The target is the 50S ribosomal protein L7ae from a Clostridiales bacterium.

Target sequence: MPHPGRSLPKPGTGTDPMNRKRLIQALGLAQKAGAVIKGNEGVHDAVRQGKAKLVLLADNASDGSKKKLLTACAYYQIEIQTISLTKEELAAVLGSKTVCAAIALKNHEILKLIKKNLLFCPSYADK

Starting binder sequence: SNEEDENEEILRRLMEKVEKGGEITKEDAKELLKVYPEYADGGFSEEDIEFKYELFKIILREAAENGRLEEFLLN

The two are predicted to dock like this:
Amino acid sequence: MPHPGRSLPKPGTGTDPMNRKRLIQALGLAQKAGAVIKGNEGVHDAVRQGKAKLVLLADNASDGSKKKLLTACAYYQIEIQTISLTKEELAAVLGSKTVCAAIALKNHEILKLIKKNLLFCPSYADK
Amino acid sequence: SNEEDENEEILRRLMEKVEKGGEITKEDAKELLKVYPEYADGGFSEEDIEFKYELFKIILREAAENGRLEEFLLN
Repeated sequence: MPHPGRSLPKPGTGTDPMNRKRLIQALGLAQKAGAVIKGNEGVHDAVRQGKAKLVLLADNASDGSKKKLLTACAYYQIEIQTISLTKEELAAVLGSKTVCAAIALKNHEILKLIKKNLLFCPSYADK
Repeated sequence: SNEEDENEEILRRLMEKVEKGGEITKEDAKELLKVYPEYADGGFSEEDIEFKYELFKIILREAAENGRLEEFLLN
């Protein structure tokens, strides 16, 4: 059986330093502008209340946290994606004193810009 | 003139523009990057300016909608 001769795009192509830098910059500015809801409880509440437009998971979010948020986002039809930042890195970007496994974005336009300029890392769940 | 006073004048002008529903220009975005060089991160390439311009258009409107425009620009 011939194998398709083309490998999947390299993860580095979708997560190259420029795209990751732009994600970090966008998230930091969004936080300063009040567009970010952070933390598993706050994100879950925002999804239930219809305030969340996109949920982003750290790439090392626990399986329990991921499952809870995936279930809520599926029920309320909210997009959820894993990003190429750890929960420690995400906390640093947001100026948070505690680790941050998840955030919600409240603005459709920020979602559009992030998607246009950054290939999301193939998430663990997307395998 | 005092660089801090000059920067504040720039930022107040931009704040007033956005509060009136105006859209910032690429030149406005370049001024913001000079006032806040930590967001310039490695320079002013054309590609980076274009990204920052689009980002600032969205972010300033969001800050204004959240009642945080003055805090965002002046703090």

All structures and outcomes here are computed, so they describe the predicted quality of an interface and have not been tested by experiment.

The first step makes two substitutions in helix 3 of the binder, L55V and E62M, and the pair underperforms the starting design in silico. The shorter valine still reaches target L29 and L113 but loses A26. Methionine adds contact with target I110 while giving up the glutamate's hydrogen bond to N107. Either loss could matter, and neither substitution is kept.

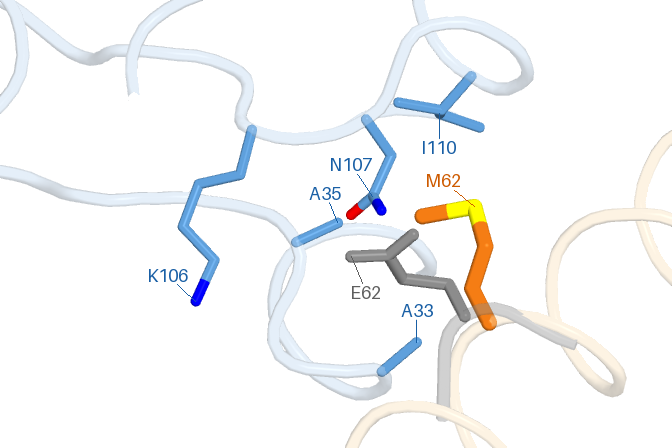
Binder E62M near target A35, N107 and I110, with the old side chain in gray, the new one in orange and target residues in blue. The close-ups each come from a single predicted structure, whose polar contacts are dashed; the text counts only contacts that most of the models share.

I59L, also in helix 3, comes out ahead in the prediction. Leucine retains isoleucine's contacts with target L29, A30 and I110 and extends to A33. Elsewhere, binder F51 gains target L119, while L55 loses L29. The two isomers are similarly hydrophobic, so leucine's shape probably suits this nonpolar patch better. The I59L variant becomes the best design so far.

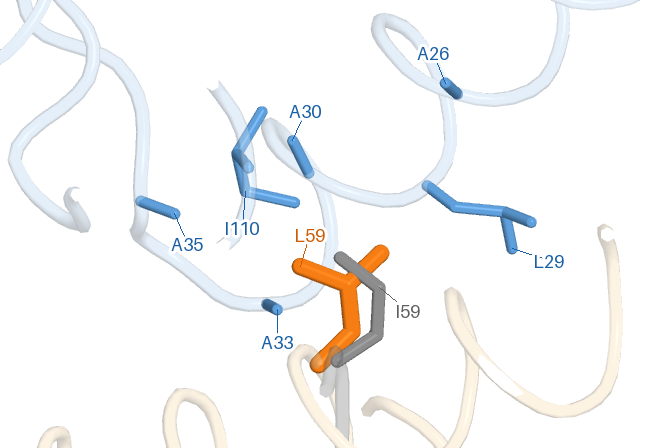
Binder I59L among target L29, A30, A33 and I110.

Y39F, in a binder loop, ranks lower. The ring still rests against target L29, but removing the hydroxyl removes a hydrogen bond to K32, and binder K52 also loses its bond to target Q25. A purely nonpolar side chain may be a poor match for these partly polar surroundings.

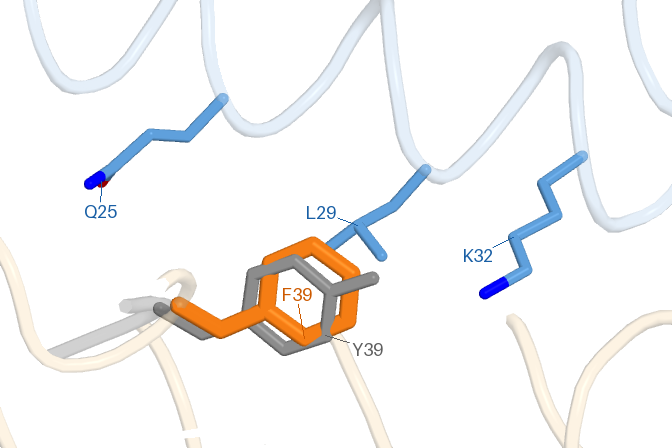
Binder Y39F beside target Q25, L29 and K32.

E62V leaves the ranking essentially unchanged. Glutamate lies against target A35 and hydrogen-bonds to N107, whereas valine only grazes A33, A35 and N107. The bond therefore seems dispensable, which casts some suspicion on L55V in the first step, although valine and methionine need not behave alike at position 62. E62 stays.

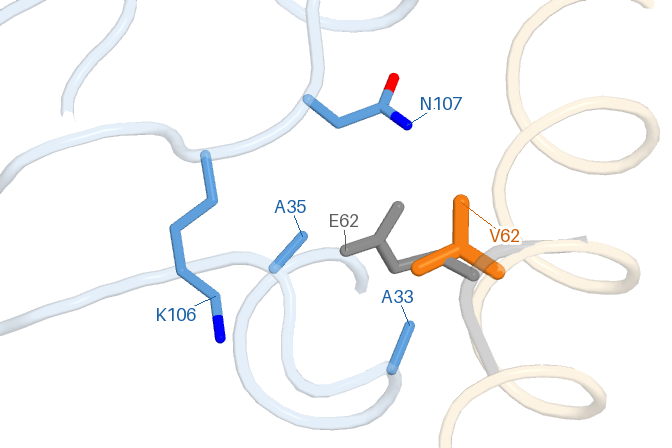
Binder E62V near target A33, A35 and N107.

Shortening an acidic side chain in helix 3 with E47D also makes no appreciable difference in silico. Both residues have only marginal contact with target R22 and carry the same charge, so little is gained or lost. The glutamate is retained.

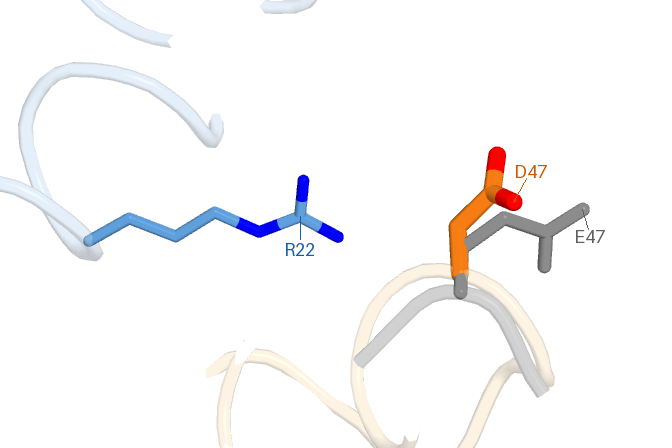
Binder E47D next to target R22.

Y39F combined with A63L is computed to be strongly unfavorable. Position 39 again loses its hydrogen bond to target K32. In helix 3, leucine touches target A33 as alanine does, but nearby binder N66 loses its bond to the A33 backbone and R68 forms one instead. Because the decline exceeds that of Y39F alone, A63L probably adds a penalty, perhaps by crowding a close approach to the target.

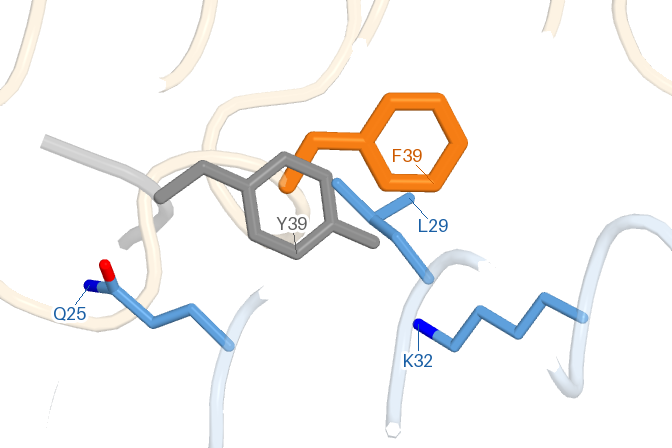
Binder Y39F, from the pairing with A63L, with target Q25, L29 and K32.

Pairing Y39F with the loop substitution F44M underperforms the best design so far. Neither phenylalanine nor methionine at position 44 makes lasting contact with the target, and F39 once more touches target L29 without bonding to K32. The result resembles that of Y39F alone, giving no sign that F44M helps.

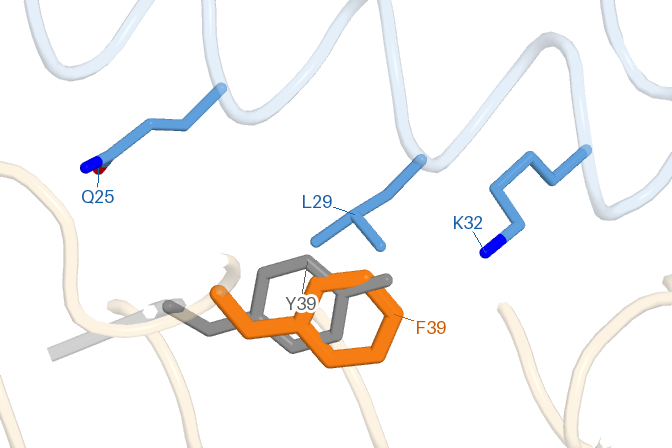
Binder Y39F, from the pairing with F44M, with target Q25, L29 and K32.

The next step introduces G42P in the loop and A64K in helix 3, and the design ranks higher. Proline only brushes target K21, and position 64 has no persistent target contact before or after. The changes appear around the proline: the backbones of binder E38 and A40 gain hydrogen bonds to target Q25, and D41 shifts from target K21 to M18. Replacing flexible glycine with proline may hold the loop in a useful shape, but a contribution from A64K cannot be excluded. Both substitutions join I59L in the best design so far.

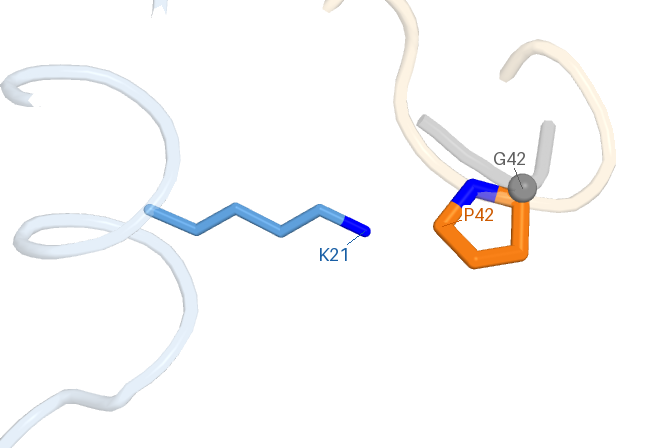
Binder G42P near target K21.

With N75D, at the binder's C-terminus, the prediction is about level. A negative charge might be expected to attract target K32, but aspartate, like asparagine, makes only glancing contact with it. The substitution is not adopted.

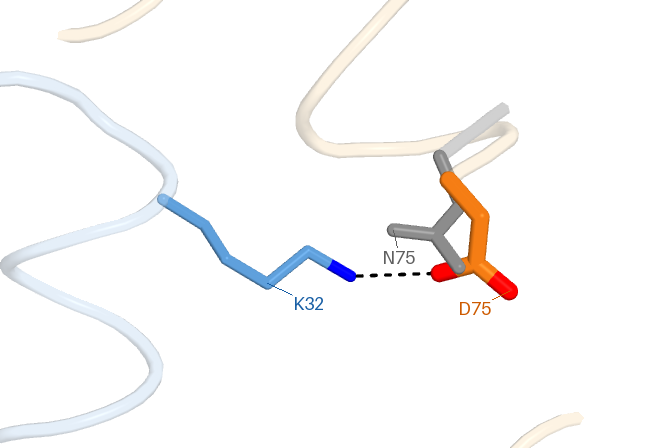
Binder N75D near target K32.

I58L in helix 3 and F72W in helix 4 together rank about the same as the best design so far. Leucine preserves the contacts with target E109, I110 and L113. Tryptophan still covers target L29, K32 and A33, but a hydrogen bond to the L29 backbone replaces the one from binder residue 72's backbone to K32. Binder R68 gains bonds to the target backbone, while A40 loses its bond to Q25 and F56 loses contact with L29. These exchanges may offset one another, and the pair is set aside.

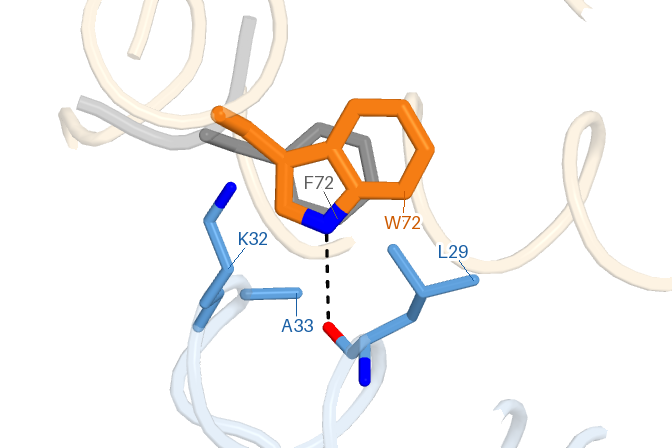
Binder F72W against target L29, K32 and A33.

K52R, in helix 3, comes out behind in the prediction. Lysine both lies along target Q25 and hydrogen-bonds to it. Arginine keeps the bond, but loses the packing and brings its positive charge close to target R22. Repulsion is a plausible cause, though the A40 bond to Q25 and the F56 contact with L29 also disappear.

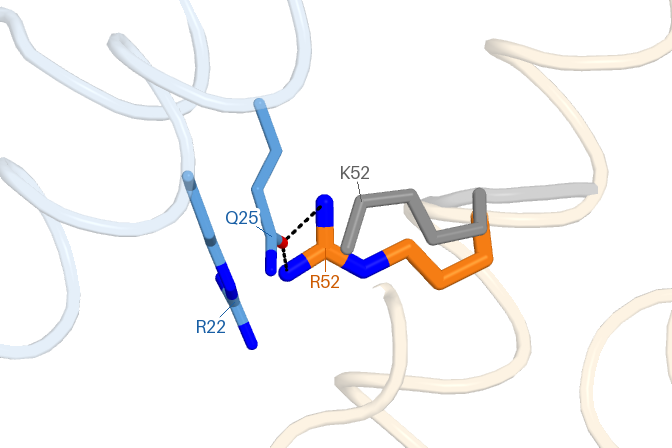
Binder K52R with target R22 and Q25.

D48F, one helical turn away, is computed to be unfavorable. Aspartate forms a salt bridge with target R22, whereas phenylalanine scarcely reaches M18 and R22. Binder D41 also moves its salt bridge from R22 to target K21. The ring appears to offer little in return for the lost charge pairing.

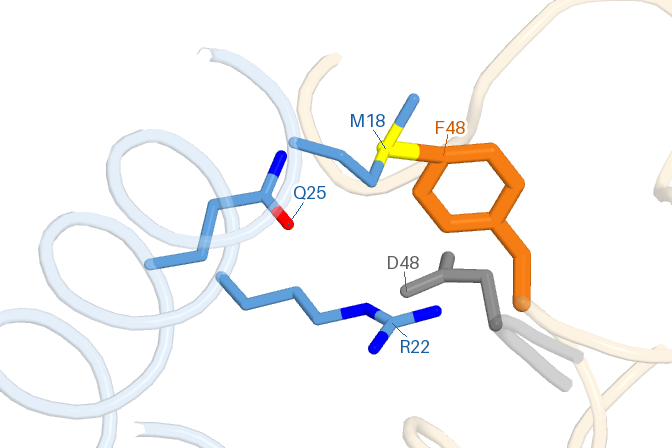
Binder D48F with target M18, R22 and Q25.

Y39E neither outperforms nor underperforms the best design so far. In this background, the tyrosine lies against target Q25 and L29 and no longer has its bond to K32. Glutamate gives up that packing and hydrogen-bonds to Q25 through its backbone. The aromatic ring thus appears dispensable. Position 39 may prefer a polar group, although Y39F was assessed before the loop acquired its proline. Y39 remains.

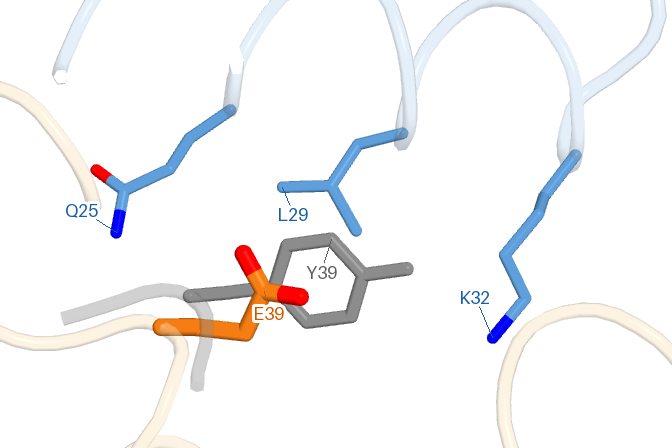
Binder Y39E near target Q25, L29 and K32.

The design carrying D48L ranks lower. Leucine does make contact with target R22, but it cannot form the salt bridge, and binder E47 stops packing against that arginine. Two different hydrophobic residues now fall short of aspartate, supporting the inference that negative charge is what matters at position 48.

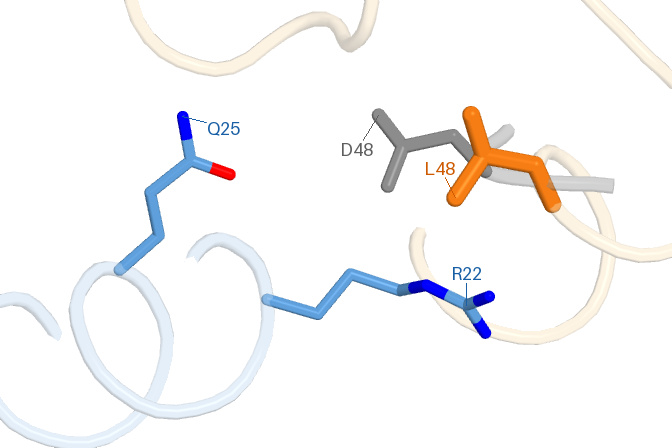
Binder D48L with target R22 and Q25.

L55V together with A63L comes out far behind. Valine exchanges target A26 for L29 while keeping L113, and L63 again touches only A33. Binder E38, Y39 and E47 also lose interactions with target Q25 or R22. Neither substitution is tested alone, but both designs containing A63L decline steeply, consistent with there being little room opposite A33.

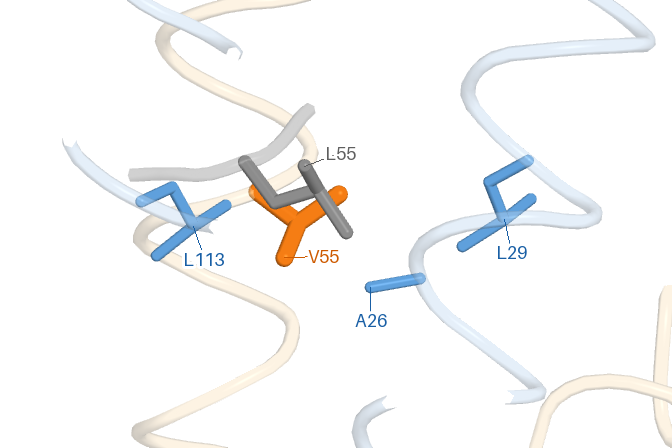
Binder L55V with target A26, L29 and L113.

Y39H with F51L underperforms by a wide margin in silico. Histidine keeps target L29 but loses Q25. The larger change is in helix 3, where F51 spans target R22, L113, N117 and L119, and leucine abandons them all for K116. Since position 39 tolerates glutamate, loss of the broad ring at position 51 is the likelier cause, though this step cannot separate the two.

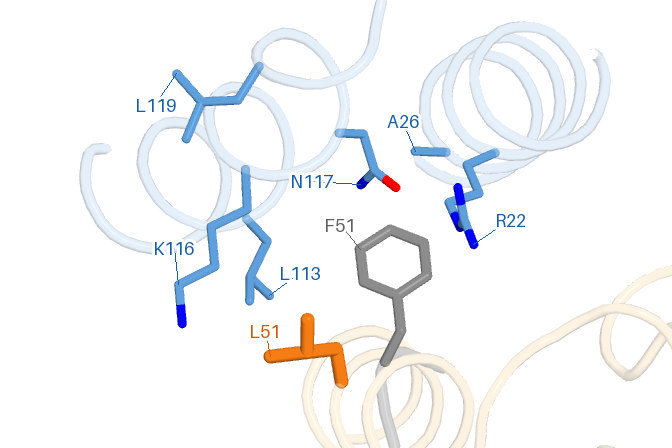
Binder F51L with target R22, L113, K116, N117 and L119.

Combining L55F with the reversion L59I is unfavorable in the prediction. Phenylalanine adds target L29 to A26 and L113, and isoleucine here touches the same residues as leucine, so the direct contacts do not explain the decline. Binder E47 does lose its salt bridge with target R22. The result agrees with the earlier preference for L59 and leaves the effect of L55F uncertain.

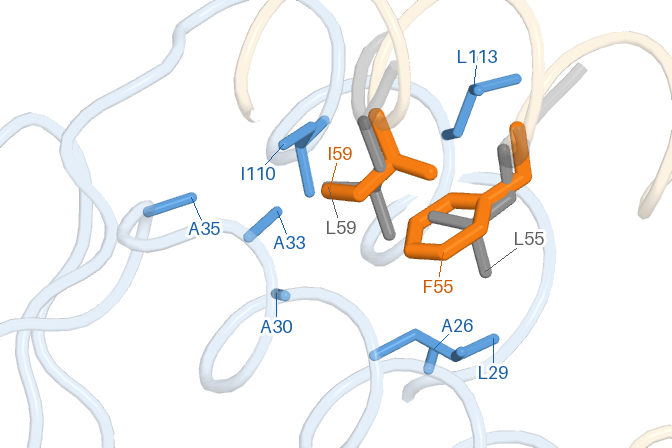
Binder L59I and L55F with target A26, L29, A30, A33, I110 and L113.

F56N in helix 3 and R68E in helix 4 together rank far lower. Beforehand, F56 contacts target L29 and R68 contacts G34. Afterward, the binder cannot be placed on the target with confidence, so no new contacts can be described. Losing a hydrophobic ring and reversing a charge could each be disruptive, and both substitutions are discarded.

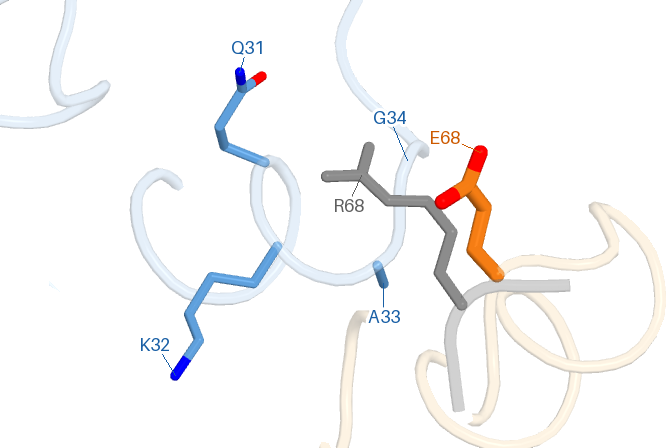
Binder R68E with target Q31, K32, A33 and G34.

The best design overall carries I59L, G42P and A64K. It ranks far higher than the starting design, and its interface is predicted with confidence.

Final binder sequence: SNEEDENEEILRRLMEKVEKGGEITKEDAKELLKVYPEYADPGFSEEDIEFKYELFKILLREAKENGRLEEFLLN

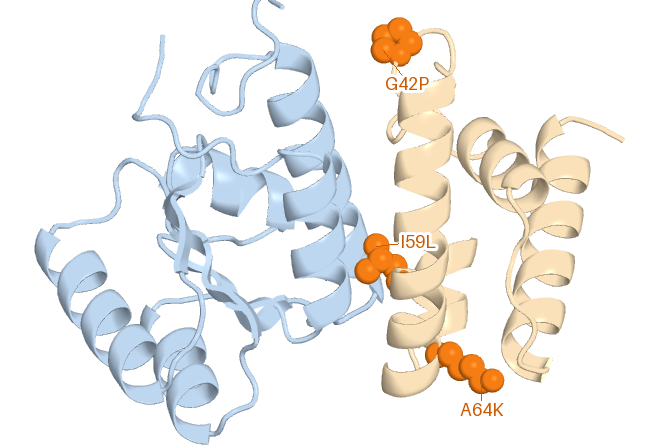
The final complex, with the target in pale blue, the binder in pale orange and side chains that differ from the start as orange spheres.

The predictions favor a binder that lays hydrophobic side chains across target A26, L29, A30, A33, I110 and L113. Binder L55, F56, I58, L59 and F72 provide this cover, with leucine preferred over isoleucine at position 59. Steps with paired substitutions suggest, less directly, keeping an aromatic ring at 51, leucine at 55 and a small residue at 63, and leaving F56 and R68 in place.

At the polar edge, target R22 is best met by acidic residues, with D48 the most clearly supported and D41 and E47 also forming modelled salt bridges. Target Q25 is served by K52 and by the backbone of the loop containing P42, a proline that comes out ahead in company with K64. The predictions disfavor hydrophobic replacements at 48, arginine at 52 and phenylalanine at 39, where tyrosine or glutamate is acceptable. Positions 62 and 75 accept the single substitutions V and D, respectively, with no computed benefit.